Side-chain swaps in an antibody Fv facing ribosomal protein uL24

The surface of interest on uL24, a protein of the bacterial large ribosomal subunit, joins strands to neighbouring loops. The strands offer greasy side chains (V28, F29, I36), basic ones (R27, R34, K45) and the acidic E61. The loops add R7 and R50, again basic, along with P30, D31, A32 and Q54. It is a largely positive patch with a hydrophobic centre, so both charge and shape matter.

The binder is an antibody Fv with a heavy chain (HC) and a light chain (LC), each numbered sequentially from its first residue. Every structure and every outcome here is calculated from modelled interfaces; none is measured. Each trial is compared with the baseline, the best-ranked design so far.

Target, uL24: MAARIRRGDRVEVISGANKGQRGEVTRVFPDAQRAIVQGVNRVTKHTKPRGMGQPGGIVQEEAAIHLSNLALIDPKTDKRTRVSFRVLDNGSKVRVARATGNLIEG
Starting design, the first baseline: VH: DVQLQESGPGLVKPSQSLSLTCSVTGYSITSSDDWNWIRQFPGNKLEWMGYIYAFGIVEYNPSLKNRVSITRDTSKNQFFLKLNSVTAEDTARYYCTRRRYYDEYWGQGTLVTVSA VL: DIVMTQSQKFMSTSVGDRVSITCKASQNAGKSVAWYQQKPGQSPKLLIYSASNRNTGVPDRFTGSGSGTDFTLTINNMKSEDLADYFCQQDYDSTQTFGAGTKLELK

Structure prediction before any mutation:
């Protein structure tokens, strides 16, 4: 199946602790079925000292969210949308917002 | 300074497993970076094998997915490559790398020969 | 997989020349293309990331350009230390693939 969620997409979290939050997908992990969404699912990590000149510290990062918890936002309507696929002549798949027929580029 | 160093056996028999260690100094492998294994064949062709990422997320080259595994030991700041069922076609120089777009590091590479 | 093709395996050049190495992706790679330099006995070194951004410490005579399927690494004012193998690499779809390389040789 072609990817429903791709890097660069605007998405909304539809379940879990981050439900309702929106952001841009900065990275997708196809094998893990997870993605990083900018500004969403932020976690605090304590880094250990490593070698000379690298002290430990506190770092904020976005942890990956499972794709099943994400819905794509149609850029034309700014609403969550289900996605259909259309195969182009060159073999690539394009995403179409199911309710409107809008192309979802990416 | 961040340094990566590969180690492991230089000779592996066909059908056995190849196991390599990447020892990392100067930076934590728990960071949000790609900790990769990349190999270079005779004739200089480069092939990405996979990476391990924050929280232990792994991604593999689809052509190797059923033979490769990448794991880590965060207490030793090391990550590992295991490649099963090797053949002579797996003879290559194996690199571990840290990919961070603007601040990327490569180990020196270790030659692994698969021969009976 | 996105196949990265470097059509020229060898290029003859002289010190002071402007050299352009091309790389073509089999499908859209956006700007997610890197260029690597490798000298004999050394590991590859990142020169350019995201199609056009120079890595730390890379001289400004190296420039990268392109997006989509056509990418170019240009070396202005070629120097003898620039004789090496050059590889393009994409990571657009979370897999990484490399071109076969282009070796710069002195005329």
């Amino acid at each position: 199946m072609a990817a429903r969620i791709r890097r660069g997409d605007r998405v909304e979290v539809i379940s879990g602790a981050n439900k309702g939050q929106r952001g841009e997908v900065t990275r997708v992990f196809p094998d893990a079925q997870r993605a990083i969404v900018q500004g969403v699912n932020r976690v605090t990590k304590h880094t250990k000292p490593r070698g000379m000149g690298q002290p430990g510290g506190i770092v904020q990062e976005e942890a990956a969210i499972h794709l099943s918890n994400l819905a794509l936002i149609d850029p034309k309507t700014d609403k969550r949308t289900r996605v259909s696929f259309r195969v182009l002549d060159n073999g690539s798949k394009v995403r179409v917002a199911r309710a409107t027929g809008n192309l979802i580029e990416g | 300074d961040v340094q990566l160093q590969e180690s492991g056996p230089g000779l592996v028999k066909p059908s056995q497993s190849l196991s390599l260690t990447c020892s990392v100094t100067g930076y934590s492998i728990t960071s949000s970076d790609d900790w990769n294994w990349i190999r270079q064949f005779p004739g200089n062709k480069l092939e990405w094998m996979g990476y391990i990422y924050a929280f232990g997320i792994v991604e593999y080259n689809p052509s190797l997915k059923n033979r490769v595994s990448i794991t880590r030991d965060t207490s030793k700041n090391q990550f590992f490559l295991k490649l099963n069922s090797v053949t002579a076609e797996d003879t290559a120089r194996y690199y571990c790398t840290r990919r961070r777009y603007y601040d990327e590091y490569w180990g020196q590479g270790t030659l692994v020969t698969v021969s009976a | 997989d996105i196949v990265m093709t470097q059509s020229q395996k060898f290029m003859s050049t002289s010190v002071g020349d402007r050299v352009s190495i091309t790389c073509k992706a089999s499908q859209n790679a956006g700007k997610s293309v890197a260029w690597y330099q490798q000298k004999p006995g050394q590991s590859p070194k990142l020169l350019i990331y995201s199609a056009s951004n120079r890595n730390t410490g890379v001289p400004d005579r190296f420039t990268g350009s392109g997006s989509g399927t056509d990418f170019t690494l240009t070396i202005n004012n070629m120097k003898s230390e620039d004789l090496a193998d050059y590889f393009c690499q994409q990571d657009y779809d979370s897999t990484q693939t490399f071109g076969a390389g282009t070796k710069l040789e002195l005329k």

The starting design has no confidently modelled placement on uL24, so its individual contacts cannot be read.

Trial 1 makes one swap in CDR-H2, HC Y53E. It underperforms the baseline in silico, and the baseline stays. Neither version has a trustworthy pose, so no contact explains the drop. The swap trades a large aromatic ring for a smaller, negatively charged chain, and losing the ring may be what costs.

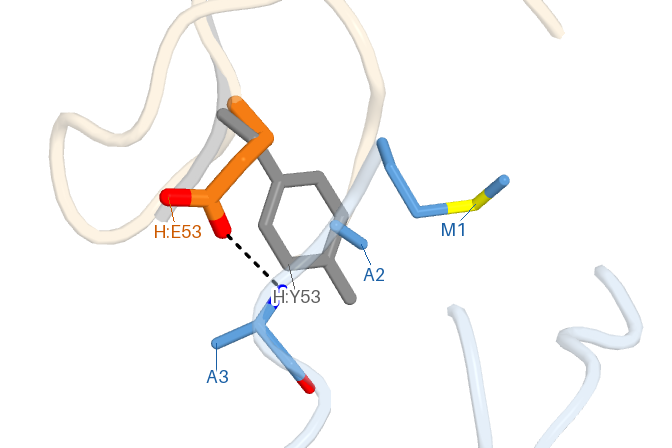
HC Y53E, with the old binder laid onto the new pose: old side chain gray, new one orange, and target residues M1, A2 and A3 blue. Only one of the repeated predictions is pictured each time, with dashes for its possible hydrogen bonds; the text goes by what most predictions agree on, which may be fewer bonds.

Trial 2 turns to the next residue in CDR-H2 with HC A54W. The modelled interaction gets weaker, and the swap is not kept. The pose is again uncertain before and after. Tryptophan is far bulkier than alanine, so crowding is a possible cause, though no contact confirms it.

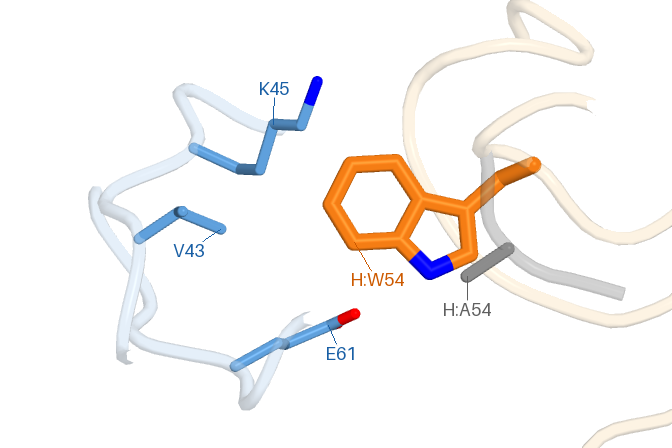
HC A54W, shown with target residues V43, K45 and E61.

Trial 3 is HC E59L, also in CDR-H2. It scores below the baseline, which is unchanged. With no reliable contacts on either side, only the chemistry can be compared: a negative charge gives way to a greasy side chain. Against a surface rich in arginine, losing that charge could plausibly hurt.

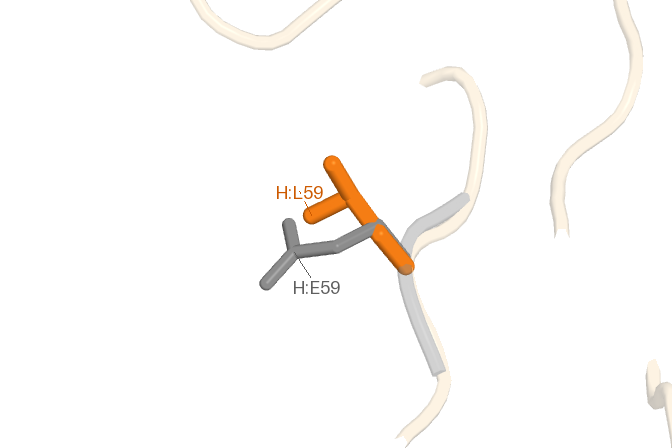
HC E59L, with the old binder laid onto the new pose; no target residue is close enough to be drawn.

Trial 4 keeps to the same position with HC E59K. This swap, too, is expected to reduce affinity, and glutamate remains. The pose is still unresolved. Lysine is polar where leucine is not, yet both rank worse; what they share is the loss of the negative charge, which fits the inference from the previous trial.

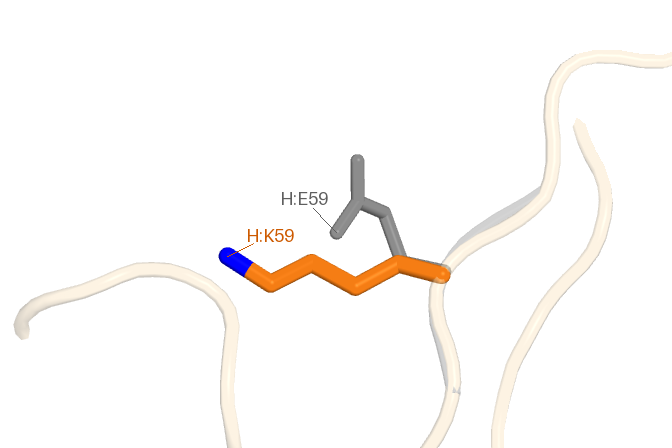
HC E59K, with the old binder laid onto the new pose; no target residue is close enough to be drawn.

Trial 5 moves to CDR-H1 with HC Y27N. Its predicted affinity is about level with the baseline, so tyrosine stays. An aromatic ring has become a small polar chain with little effect, but without a confident pose there is no saying whether this residue even meets the target.

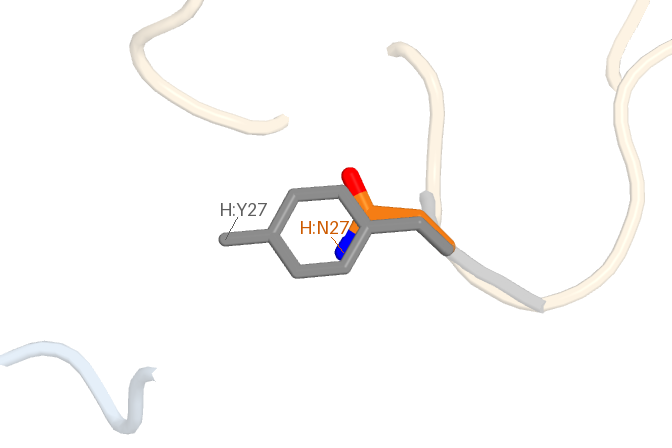
HC Y27N, with the old binder laid onto the new pose; no target residue is close enough to be drawn.

Trial 6 returns to CDR-H2 for HC Y51T. The variant ranks below the baseline and is set aside. Contacts are unreadable in both versions. Threonine keeps a hydroxyl but lacks the ring, which hints that the ring is the part that counts.

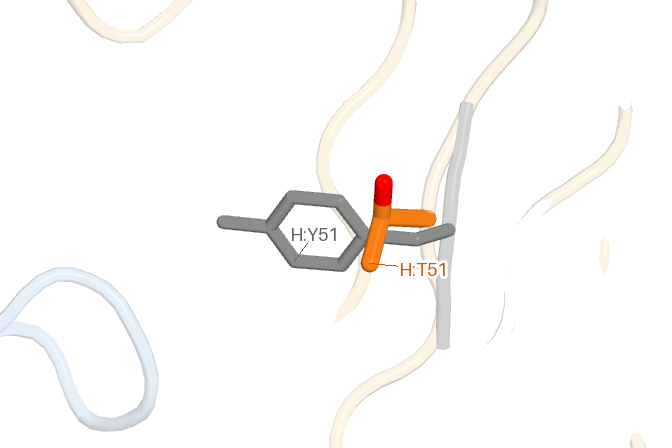
HC Y51T, with the old binder laid onto the new pose; no target residue is close enough to be drawn.

Trial 7 pairs two swaps, HC Y60Q in CDR-H2 and LC Y92W in CDR-L3. Together they outperform the baseline in silico and become the new one. Contacts can now be read. The backbone of HC Q60 hydrogen-bonds to target D31, while the ring of LC W92 rests against target R7. A broad aromatic surface suits an arginine side chain, but the two swaps came together, so neither can claim the gain.

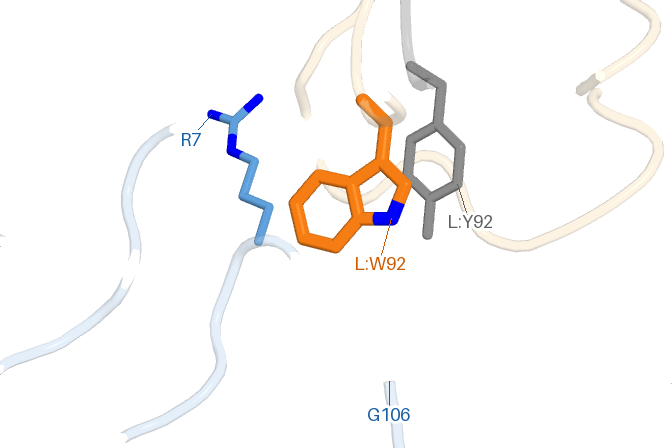
LC Y92W, shown with target residues R7 and G106.

Trial 8 adds LC G30R in CDR-L1. It scores above the baseline and is carried forward. The contacts do not account for this: neither glycine nor arginine holds the target steadily at this position, and a hydrogen bond from nearby LC S32 to target R7 disappears. The gain is best taken as a prediction without a visible cause.

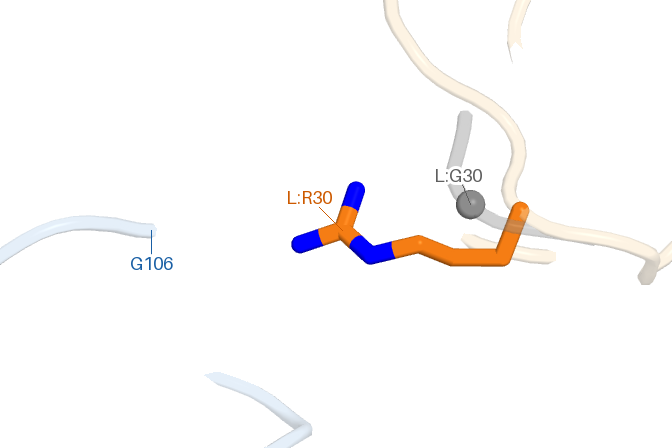
LC G30R, shown with target residue G106.

Trial 9 combines HC Y27H and HC S31A in CDR-H1 with HC Y51W in CDR-H2. The predicted affinity falls sharply, and all three are dropped. In the baseline, Y27 lies against target Q54, S31 sits at the edge of K45, and Y51 packs on F29 and hydrogen-bonds to R27. The variant has no confident placement, so none of these contacts can be counted on. Tryptophan may be too large for the space at 51, but the trial cannot separate the three.

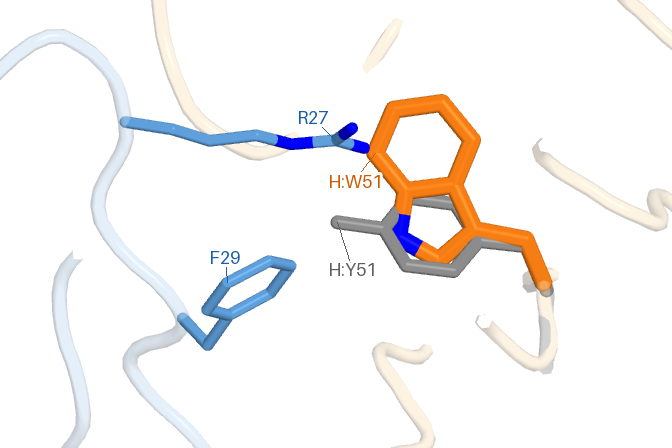
HC Y51W, laid onto the earlier design's pose, with target residues R27 and F29.

Trial 10 is HC V58I in CDR-H2. The modelled interaction is essentially unchanged, and the baseline keeps valine. Both side chains only graze target D31 and A32. One extra carbon at the rim of the interface would be expected to matter little.

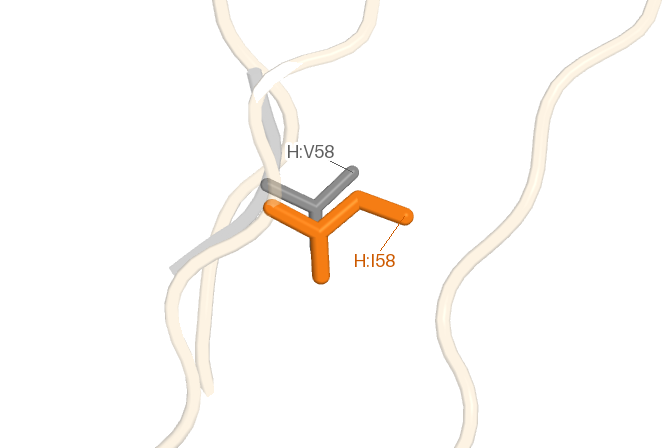
HC V58I; no target residue is close enough to be drawn.

Trial 11 revisits position 51 with HC Y51F. It is expected to enhance affinity and joins the baseline. Tyrosine's hydrogen bond to target R27 is gone, but phenylalanine packs on both R27 and F29. Since threonine, with a hydroxyl and no ring, ranked worse here, the aromatic surface seems to matter more than the hydroxyl.

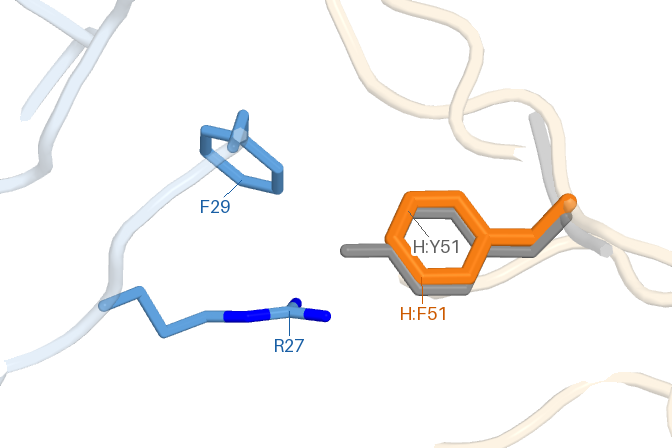
HC Y51F, shown with target residues R27 and F29.

Trial 12 brings two tryptophans, HC S31W in CDR-H1 and HC I57W in CDR-H2. The pair scores far below the baseline, which stands. There, S31 has only slight contact with target K45, whereas I57 packs on F29 and R34. The variant's pose is no longer reliable. Both replacements are much larger than the originals, so crowding is a fair suspicion, with no way to tell which swap is responsible.

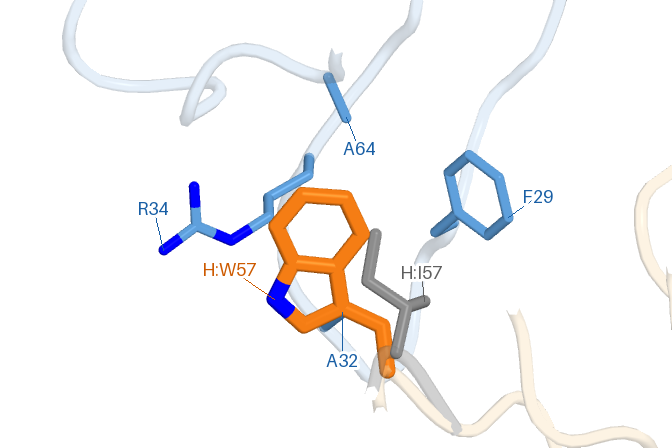
HC I57W, shown with target residues F29, A32, R34 and A64.

Trial 13 joins HC V58I in CDR-H2 to LC S94T and LC Q96A in CDR-L3. The trio ranks above the baseline and replaces it. Little changes in the contacts. I58 still just grazes D31 and A32; T94, like S94, hydrogen-bonds through its side chain to the backbone of target V28 and packs on P30; position 96 has no steady contact in either form. V58I was neutral alone on an earlier baseline, so the light-chain swaps may contribute more, but this remains unproven.

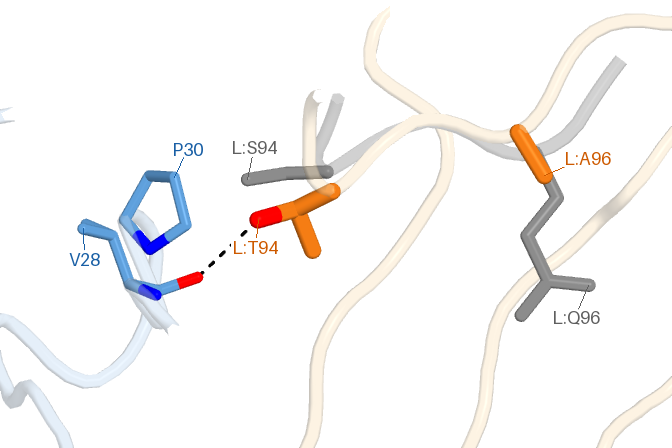
LC S94T and LC Q96A, shown with target residues V28 and P30.

Trial 14 changes three heavy-chain residues: D34S in CDR-H1, with F51L and I57V in CDR-H2. The modelled interaction becomes much weaker, and the baseline holds. Its D34 forms a salt bridge with target R27, F51 packs on F29, and I57 packs on F29, A32 and R34. With the variant's placement uncertain, none of these can be relied on. Losing the charge opposite R27 is one likely contributor, though the three effects are entangled.

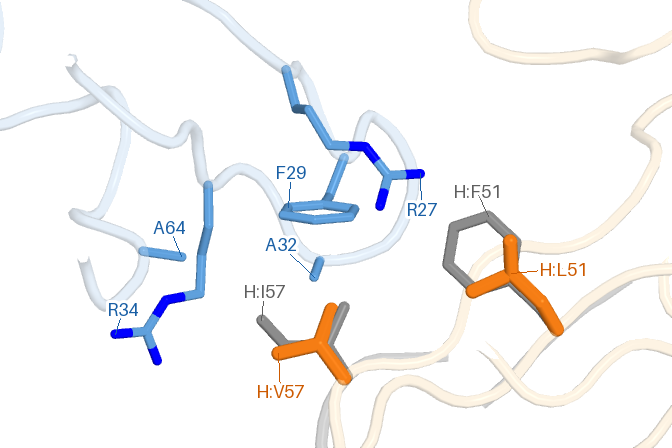
HC I57V and HC F51L, laid onto the earlier design's pose, with target residues R27, F29, A32, R34 and A64.

Trial 15 puts three swaps into CDR-H1: HC Y27F, HC S31R and HC D34I. Predicted affinity drops by a wide margin, and the baseline is retained. It has Y27 against target Q54, S31 near K45 and D34 paired with R27; the variant shows no dependable pose. Isoleucine, like serine before it, cannot supply the negative charge that R27 would favour, but again no single swap can be blamed.

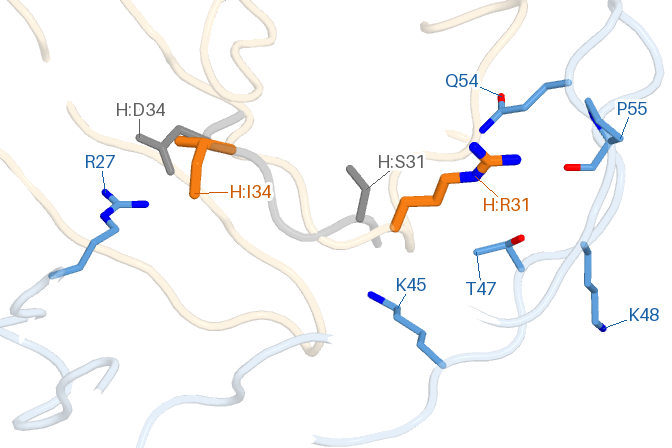
HC D34I and HC S31R, laid onto the earlier design's pose, with target residues R27, K45, T47, K48, Q54 and P55.

The overall best is therefore the design from trial 13, carrying HC Y51F, V58I and Y60Q with LC G30R, Y92W, S94T and Q96A. It ranks far above the starting design, and its modelled interface is moderately confident.

Final design: VH: DVQLQESGPGLVKPSQSLSLTCSVTGYSITSSDDWNWIRQFPGNKLEWMGFIYAFGIIEQNPSLKNRVSITRDTSKNQFFLKLNSVTAEDTARYYCTRRRYYDEYWGQGTLVTVSA VL: DIVMTQSQKFMSTSVGDRVSITCKASQNARKSVAWYQQKPGQSPKLLIYSASNRNTGVPDRFTGSGSGTDFTLTINNMKSEDLADYFCQQDWDTTATFGAGTKLELK

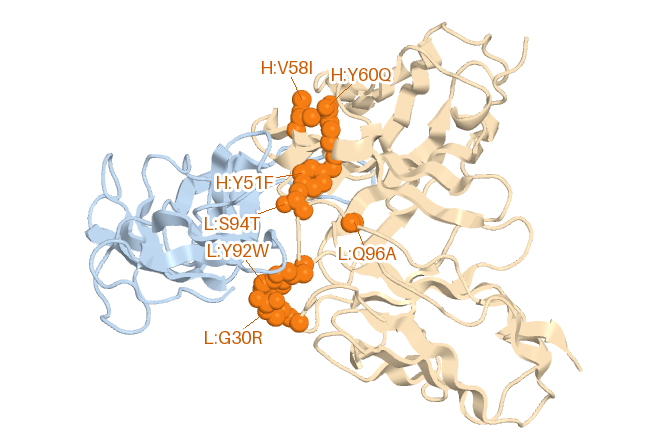
The whole final complex, with uL24 pale blue, the binder pale orange, and side chains that differ from the start as orange spheres.

What the predictions favor on this target begins with an aromatic ring at HC 51, packed on F29. Phenylalanine ranks best there; threonine ranks worse alone, and tryptophan and leucine appear only in groups that fall far behind. HC Y53, which packs on F29 and I36, also looks worth keeping aromatic, since glutamate ranks lower. HC I57 covers F29, A32 and R34, and a mid-sized greasy chain seems to suit it, although valine and tryptophan were tried only alongside other swaps.

Charge comes next. An acid at HC 34 pairs with R27, and both uncharged replacements belong to much weaker groups. Glutamate at HC 59 hydrogen-bonds to the backbone of D31 and A32; its charge lies uncomfortably near D31, yet leucine and lysine both rank worse.

Around the edges, polar contacts help hold the modelled pose: HC S32 to E61, HC N77 to R50, and the backbones of HC T30 to K45 and HC Q60 to D31. On the light chain, W92 offers R7 a flat aromatic surface, the backbones of D91 and W92 hydrogen-bond to R7, and a small hydroxyl residue at 94 reaches the backbone of V28.

The predictions advise against bulk at HC 54 and against giving up the acids at HC 34 and 59. They counsel caution at HC 31, where alanine, tryptophan and arginine all appear in much weaker groups, none tested alone. HC 27 is less clear: asparagine was neutral there, but before the pose could be read.